# Side-chain changes in a minibinder against a DUF2087 domain-containing protein

The target was a DUF2087 domain-containing protein from Bacilli.

Target sequence: MDKIVERFMKDDKIQTIPRKEKDKIALLQYLCREFEIGHAYSEKEVNRILKRFYNDFAILRRYLVDYQLLQRDLEGKWYELAQSHHDDETSTVE

Starting binder sequence: NLKEKIEKVMLEIIKDFEKNPEKYSKVHEFKNTILYRATREVDGEEYTFSFFYSKDGKKYDIEAYSDDTDKYFRMKLYYDKNGELKIKYFRDAQ

This is the structural model for those sequences.
């Protein structure tokens, strides 16, 4: 985790999004520290949080949803940190 | 009003993209979508339009953002069963 910050960030700004999937997921998981479990965020709140790390927040937001690190309602009005259990998920993979 | 003008521009961009996709910059490729970007002036303000085009060709997720005024709009489009492009929603994400 700390090595991902050292490699891809400077002064709390993402310099480049990792090309390797494992590094990308690790960076995105690091960003998830900014979100509280069980707290619903508006889309503008998510954008504001992500923009602190990367000007192109839309890319980050898309990856967080695609990798199921954030989940959102059907209209994308509300977001929350995805909760994982040790059991299998029953929700749609995408 | 501004919201109506943004809606019109979003729809015009998508229609132009479908006819002339080479005019639009491919910003990033995700697993199931491609992010494109266009810049247009609306009411004397520069807006960045980011649209996520699904690789199955059936939907668009579009946002418009003005960095100068922090104004933000979202639209989702889909093709209905008759092949007609419809707005699922369009909103000002204040």
């Amino acid at each position: 985790m700390d090595k991902i910050v050292e490699r891809f960030m400077k002064d709390d700004k993402i310099q480049t999004i990792p090309r390797k999937e494992k590094d990308k997921i690790a960076l995105l998981q690091y960003l998830c520290r900014e979100f509280e479990i069980g707290h619903a965020y508006s889309e503008k709140e998510v954008n504001r949080i992500l923009k602190r790390f990367y000007n192109d927040f839309a890319i980050l937001r898309r990856y967080l949803v695609d990798y199921q690190l954030l989940q959102r309602d059907l209209e994308g009005k509300w977001y929350e940190l995805a909760q994982s259990h040790h059991d299998d998920e029953t929700s749609t993979v995408e | 009003n501004l919201k109506e003008k943004i809606e019109k521009v979003m729809l015009e961009i998508i229609k132009d993209f479908e006819k002339n996709p080479e005019k639009y910059s491919k910003v990033h490729e995700f697993k199931n979508t491609i992010l494109y970007r266009a810049t247009r002036e609306v009411d004397g303000e520069e807006y960045t339009f980011s649209f996520f085009y699904s690789k199955d060709g059936k939907k668009y997720d579009i946002e418009a953002y003005s960095d100068d005024t922090d104004k933000y709009f979202r639209m989702k489009l889909y093709y209905d069963k008759n092949g007609e492009l419809k707005i699922k929603y369009f909103r000002d994400a204040q």

All structures and outcomes described here were predicted by computation, and none was measured.

## The binder's strands 1, 2, 4 and 5

The first variant put lysine in place of Val27, on the binder's strand 1, and methionine in place of Asp70, on strand 5. Neither old residue had assignable contacts, because the starting design could not be placed reliably on the target. The variant was a poorer predicted binder than the start. Its position was also uncertain, so no contact explained the result, and both changes were dropped.

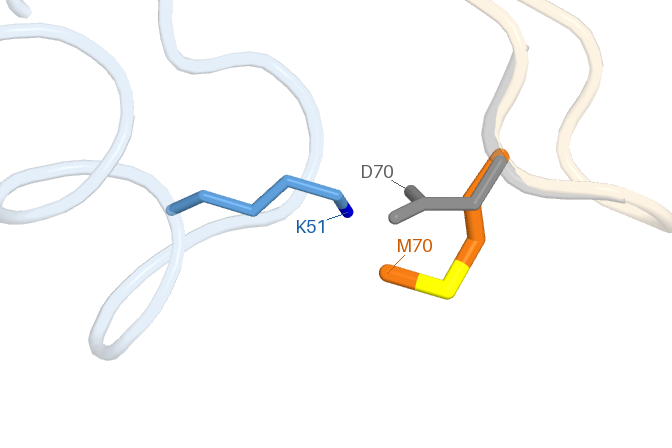
Methionine in place of binder Asp70 near target Lys51, with the old binder laid onto the new pose, the old side chain in gray, the new one in orange and the target in blue. Throughout, dashed lines are the polar contacts of just the one model drawn; the text counts only contacts that most of the models share.

Next came isoleucine in place of His28, a strand 1 residue with no known partner on the target. This variant underperformed the starting design in silico. Exchanging the polar ring for a branched hydrocarbon produced no dependable binding mode.

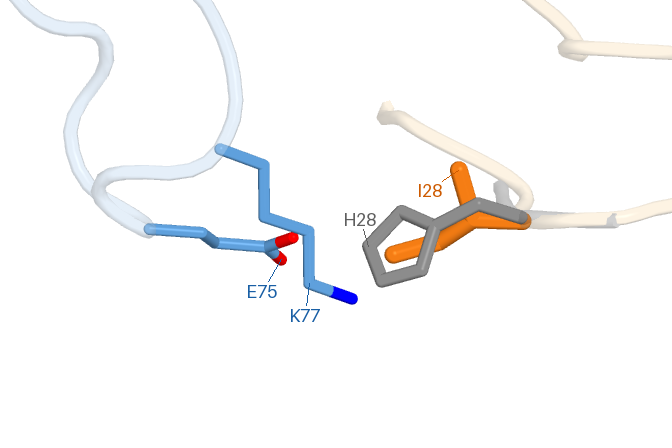
Isoleucine in place of binder His28, with target Glu75 and Lys77 and the old binder superposed on the new pose.

Phenylalanine in place of Asp70 was combined with lysine in place of Arg74, both on strand 5 and both without defined contacts. The result was a poorer predicted binder than the start. The complex remained unresolved, and the effect of the added ring could not be separated from that of the exchange of basic residues.

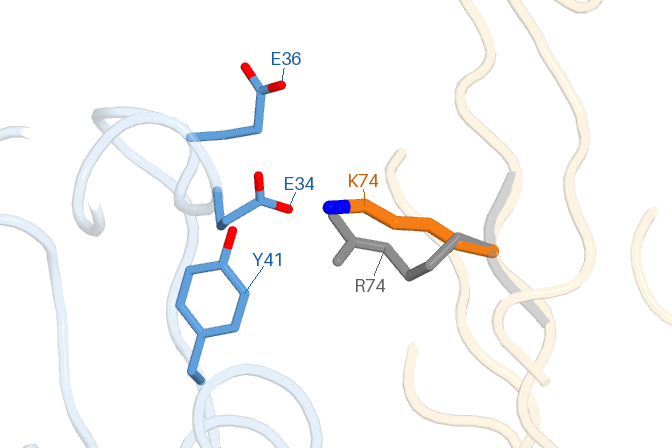
Lysine in place of binder Arg74, with target Glu34, Glu36 and Tyr41 and the old binder superposed on the new pose.

On strand 4, alanine in place of Glu63 removed a carboxylate whose partners were undetermined. The starting design outperformed this variant in silico. With neither binder docked convincingly, no structural reason could be given.

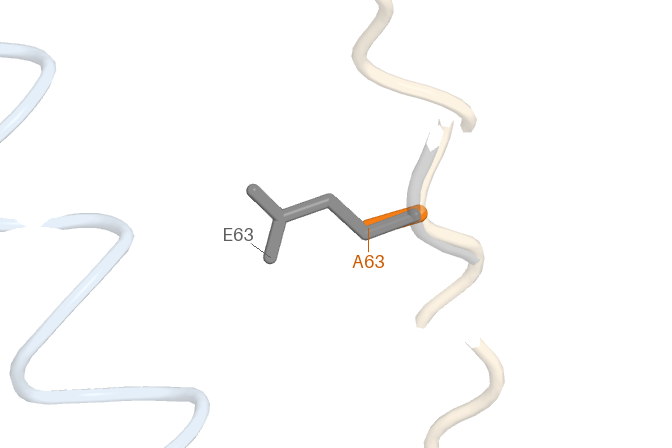
Alanine in place of binder Glu63, with the old binder superposed on the new pose and no target residue near enough to draw.

Another variant carried phenylalanine in place of Leu35, on strand 2, and glutamate in place of Asp70, again at positions with no established contacts. It was a poorer predicted binder than the start. Enlarging a hydrophobic side chain and lengthening an acidic one left the docking uncertain, and the starting sequence remained the best design so far.

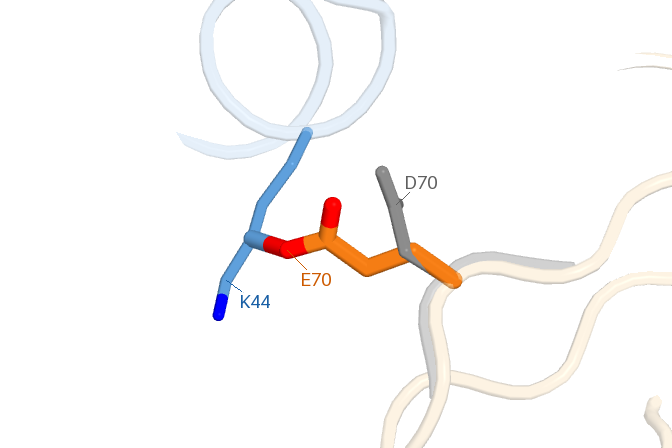
Glutamate in place of binder Asp70, with target Lys44 and the old binder superposed on the new pose.

Glutamate was then tried in place of His28, whose ring had no assignable contacts. This variant outperformed the start in silico and became the best design so far. The binder now took up a well-defined position, with Glu28 lying against target Ile59 and Tyr63 and forming a hydrogen bond to that tyrosine. Glutamate probably suited the site because its methylene groups could rest on nonpolar surface while its carboxylate reached a hydrogen-bond donor. Isoleucine had offered only the nonpolar part.

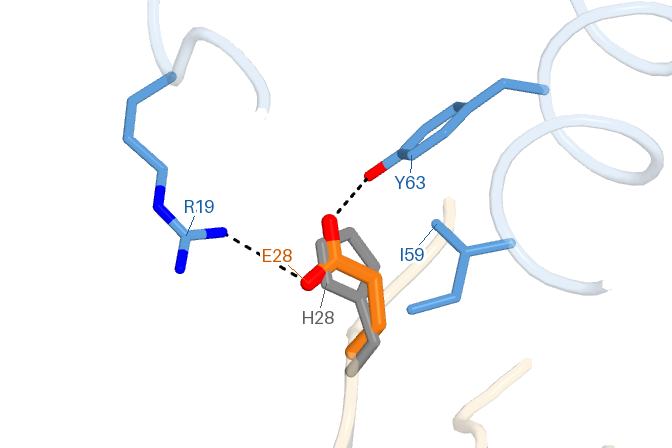
Glutamate in place of binder His28, with target Arg19, Ile59 and Tyr63.

## Strands 4 to 6 and the target surface around Glu43, Arg61 and Arg72

With Glu28 retained, tryptophan was put in place of Ala93, a strand 6 residue that made no persistent contact with the target. The variant was a poorer predicted binder than the best design so far and was not kept. The defined docking disappeared, which suggested that the bulky indole was not readily accommodated in this sequence.

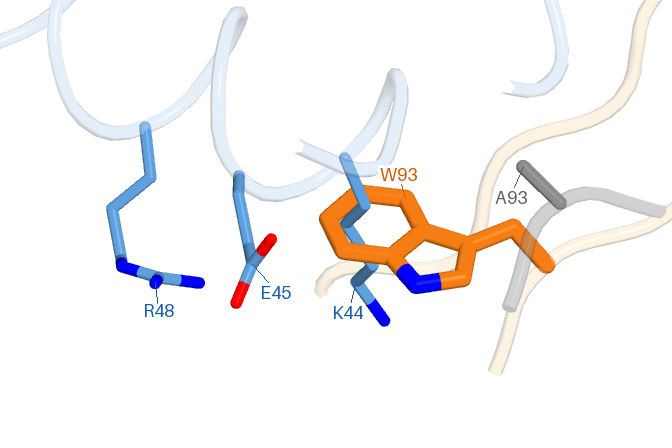
Tryptophan in place of binder Ala93, with target Lys44, Glu45 and Arg48 and the variant superposed on the earlier pose.

The next variant paired tryptophan in place of Ala93 with glutamate in place of Asp61, on strand 4. The alanine had no lasting partner, and the aspartate only grazed target Arg62 and Arg72. Together the changes gave a better predicted binder, and both were carried forward. Glu61 formed a salt bridge with target Arg72, and Trp93 rested against target Glu43 and Lys44.

Elsewhere, binder Thr33 lost its hydrogen bond to target Arg62, binder Arg91 lost one to the backbone of target Gly76, and binder Arg74 stopped packing against target Glu43. Binder Glu63 also came close to the like-charged Glu43. Since only Glu61 distinguished this variant from the preceding one, the longer acid was beneficial when tryptophan was present, plausibly through its better reach to Arg72. Whether the tryptophan itself helped was not established.

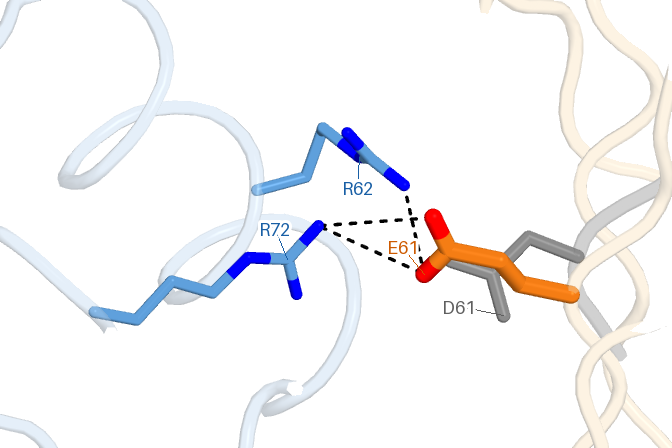
Glutamate in place of binder Asp61, with target Arg62 and Arg72.

Aspartate in place of Glu63 shortened a side chain that formed a salt bridge with target Arg61 while lying near target Glu43. This variant underperformed the best design so far by a wide margin in silico. Asp63 kept both the salt bridge and the acidic neighbor, and new packing appeared between binder Tyr65 and target Lys51 and between binder Arg74 and target Glu43. The contacts did not explain the large decline, and Glu63 was retained.

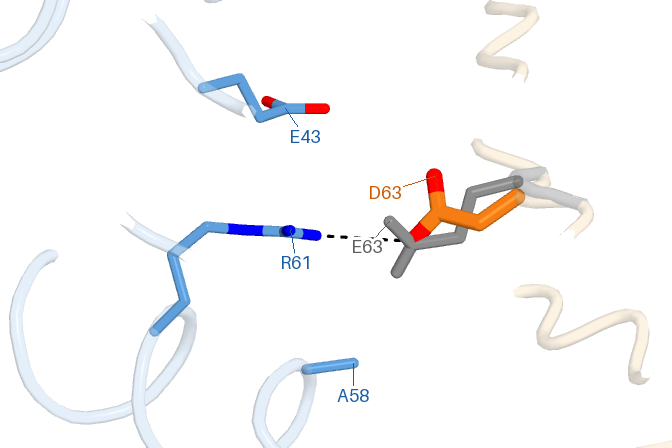
Aspartate in place of binder Glu63, with target Glu43, Ala58 and Arg61.

Isoleucine in place of Glu63 was then combined with leucine in place of Tyr65, also on strand 4. The glutamate had paired with target Arg61, while the tyrosine had hydrogen-bonded to target Lys51 and leaned on Phe57. A far poorer predicted binder resulted, and the pair was discarded. The variant could no longer be placed reliably, perhaps because aliphatic side chains could not satisfy the two basic target residues, although neither change could be blamed individually.

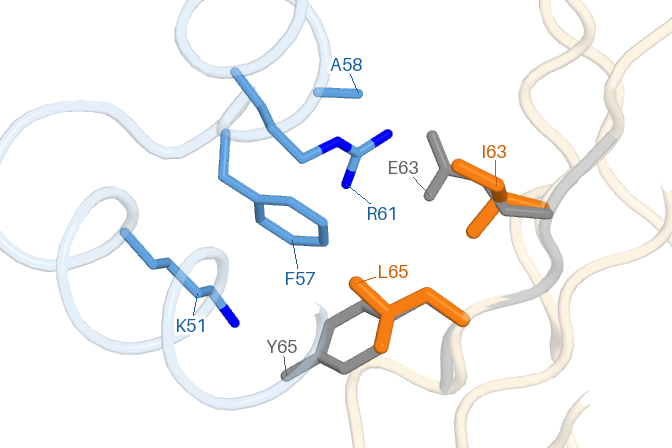
Isoleucine and leucine in place of binder Glu63 and Tyr65, with target Lys51, Phe57, Ala58 and Arg61 and the variant superposed on the earlier pose.

On strand 5, arginine was tested in place of Tyr72, which lay against target Glu43 and hydrogen-bonded to both Glu43 and Arg61. In silico, the variant heavily underperformed the best design so far. No clear binding mode remained. A tyrosine hydroxyl can both donate and accept hydrogen bonds, which probably suited a site between an acid and a base. Arginine could only donate, and would have brought positive charge toward target Arg61.

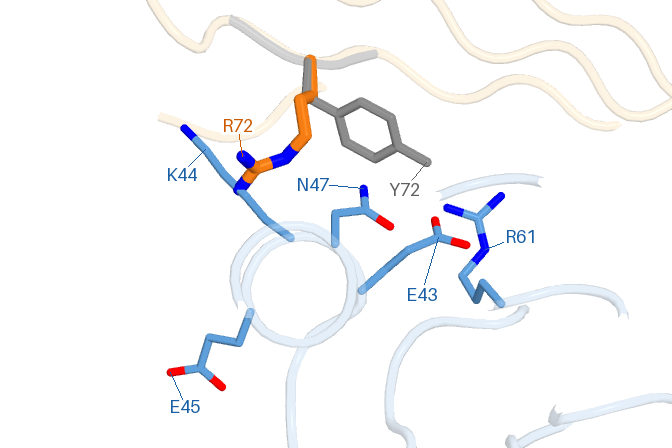
Arginine in place of binder Tyr72, with target Glu43, Lys44, Glu45, Asn47 and Arg61 and the variant superposed on the earlier pose.

Proline in place of Glu61 came together with histidine in place of Tyr89, on strand 6. Glu61 had formed the salt bridge to target Arg72, and Tyr89 had rested on target Glu75 and hydrogen-bonded to its backbone. The variant was a much poorer predicted binder, and neither change was kept. Its placement became uncertain. Proline lacks both the charge and the backbone NH used in strand pairing, and histidine has less reach than tyrosine, so either or both could have been responsible.

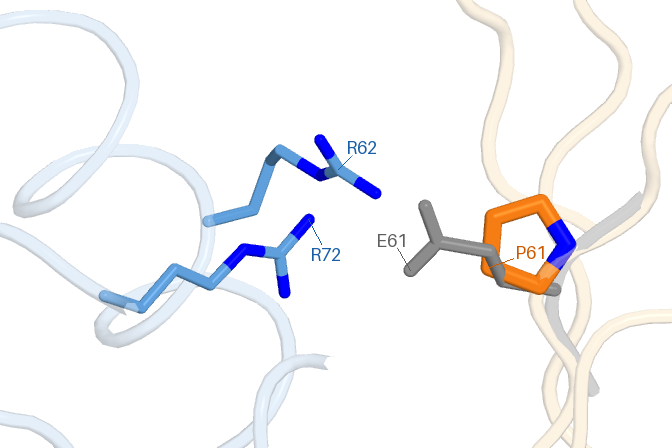
Proline in place of binder Glu61, with target Arg62 and Arg72 and the variant superposed on the earlier pose.

Alanine in place of Arg74 truncated a strand 5 side chain that formed a salt bridge with target Glu43 and sat near target Arg61 and Arg72. This variant outperformed the best design so far in silico and replaced it. Ala74 made only glancing contact with Glu43. Relief of repulsion from the two target arginines, or of crowding beside them, probably outweighed the lost salt bridge.

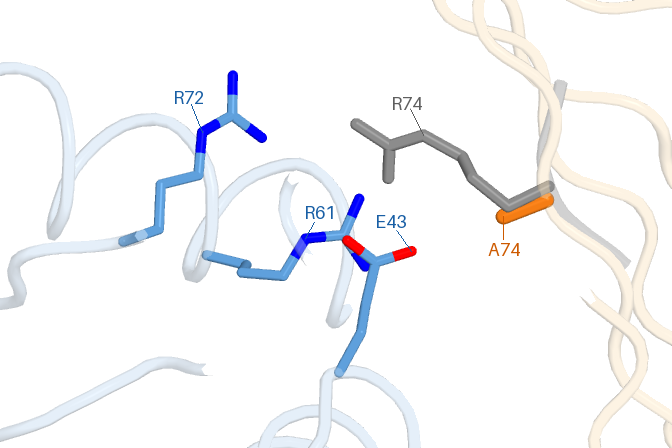
Alanine in place of binder Arg74, with target Glu43, Arg61 and Arg72.

## Strand 1, its adjoining loop and strand 5

In the design now carrying Ala74, asparagine was put in place of Glu28, which lay against target Ile59 and Tyr63 and hydrogen-bonded to the latter. The change made a far poorer predicted binder and was dropped. The binder shifted on the target, leaving Asn28 only brushing target Asp66. Binder Thr33 and Arg91 lost their packing against target Arg62 and Lys77, respectively, and binder Asp70 lost its salt bridge to target Lys44. The shorter, neutral amide apparently could not replace an interaction that helped orient the whole sheet.

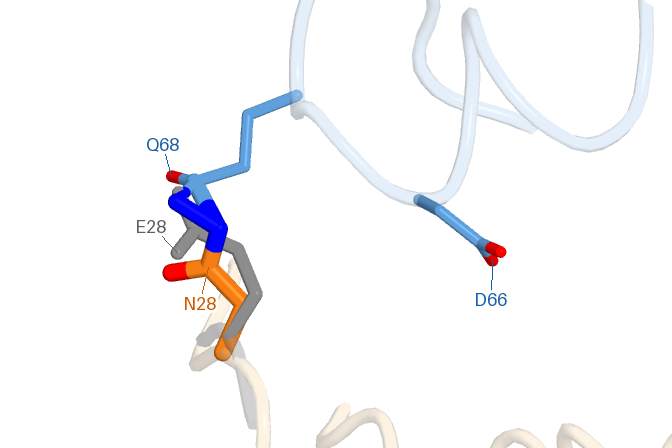
Asparagine in place of binder Glu28, with target Asp66 and Gln68 and the old binder superposed on the new pose.

Glycine in place of Lys76 removed a strand 5 side chain in marginal contact with target Leu74. The variant was a better predicted binder and became the best design so far. Gly76 had no consistent contact of its own. Binder Lys88 gained packing against target Glu75, whereas binder Phe52 lost its packing against target Ala58 and binder Glu61 lost a salt bridge it had been making to target Arg62. Removing the lysine may have let the sheet settle differently, but these mixed shifts did not clearly account for the gain.

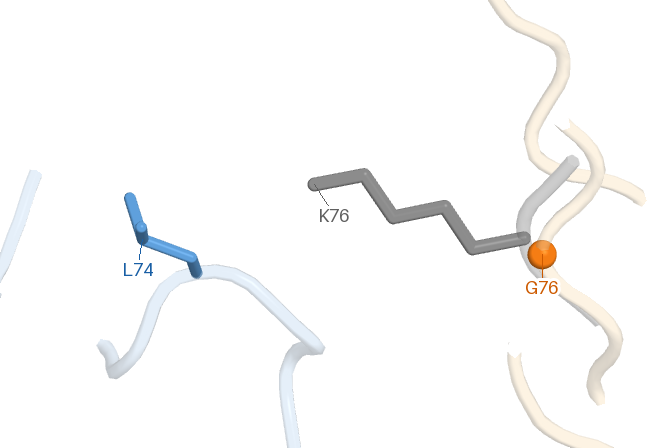
Glycine in place of binder Lys76, with target Leu74.

Alanine in place of Val27 was tested with glutamate in place of Tyr72. The valine had lightly touched target Asp56 and Ile59, while the tyrosine had hydrogen-bonded to target Glu43 and Arg61 and packed against Glu43 and Lys44. The best design so far greatly outperformed this variant in silico. Ala27 had no stable contact, and Glu72 lay against Lys44 with a hydrogen bond to target Asn47 instead. Binder Glu61 regained its salt bridge to target Arg62, but binder Asp70 lost the one to Lys44. Loss of the tyrosine's bridging role would fit the earlier result with arginine, although a contribution from Ala27 could not be excluded.

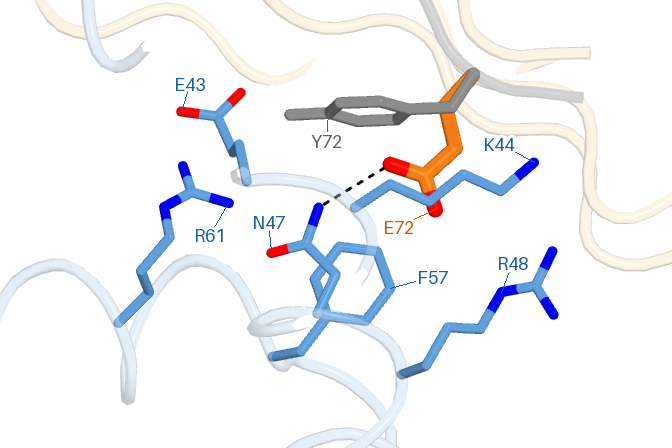
Glutamate in place of binder Tyr72, with target Glu43, Lys44, Asn47, Arg48, Phe57 and Arg61.

In the loop after strand 1, glutamate was introduced in place of Phe30, whose ring nestled against target Ile59, Arg62 and Tyr63. This variant was a far poorer predicted binder and was not retained. It had no dependable position on the target. The site probably required broad nonpolar contact, which a carboxylate could not supply even with an arginine nearby.

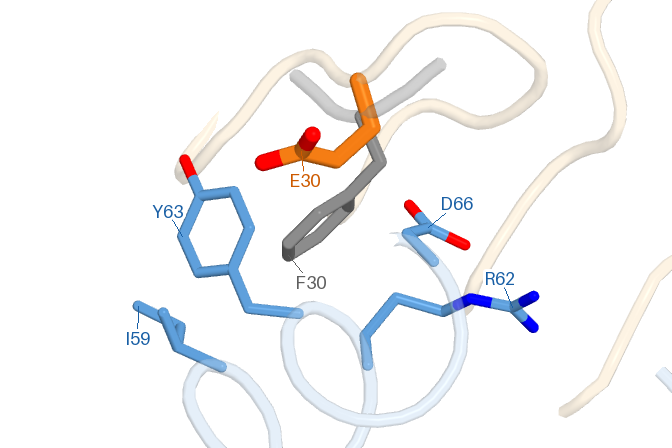
Glutamate in place of binder Phe30, with target Ile59, Arg62, Tyr63 and Asp66 and the variant superposed on the earlier pose.

## The interface as a whole

The best design overall carried glutamate in place of both His28 and Asp61, alanine in place of Arg74, glycine in place of Lys76 and tryptophan in place of Ala93. It was a far better predicted binder than the start, with a confidently modelled interface.

Final binder sequence: NLKEKIEKVMLEIIKDFEKNPEKYSKVEEFKNTILYRATREVDGEEYTFSFFYSKDGKKYEIEAYSDDTDKYFAMGLYYDKNGELKIKYFRDWQ

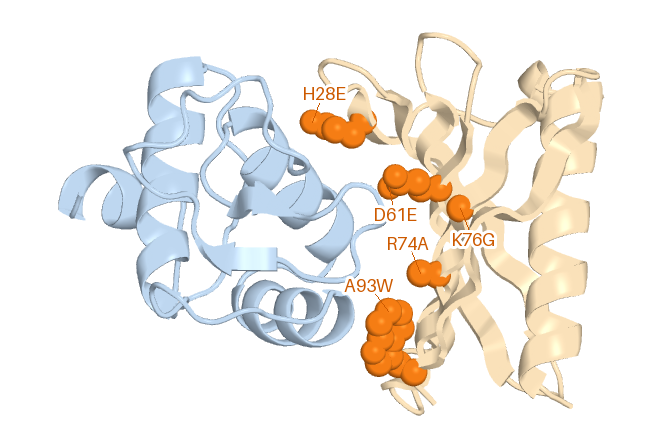
The whole final complex, with the target in pale blue, the binder in pale orange and the side chains that differ from the start as orange spheres.

Against the target helix bearing Ile59, Arg62 and Tyr63, the predictions favored packing combined with a hydrogen bond, supplied by an aromatic ring at binder position 30 and glutamate at 28. Binder Leu35 added contact with target Ile59, and binder Thr33 and Phe52 with target Arg62, while binder Arg37 paired with target Asp56.

Across the target's charged surface, the predictions favored glutamate over aspartate at binder positions 61 and 63, facing target Arg72 and Arg61, and tyrosine at 72 to link target Glu43 and Arg61. Small, uncharged residues were preferred at binder positions 74 and 76. Further modelled contacts, whose individual value was not established, joined binder Asp70 and Trp93 to target Lys44, binder Tyr65 and Asp67 to target Lys51, and binder Lys88, Tyr89 and Arg91 to the target loop around Glu75.

The predictions disfavored isoleucine or asparagine at binder position 28, an acid at 30, a charged replacement for Tyr72, and arginine at 74 beside the target's own arginines. Proline at 61 and aliphatic residues at 63 and 65 also appeared best avoided, although that evidence came only from paired changes.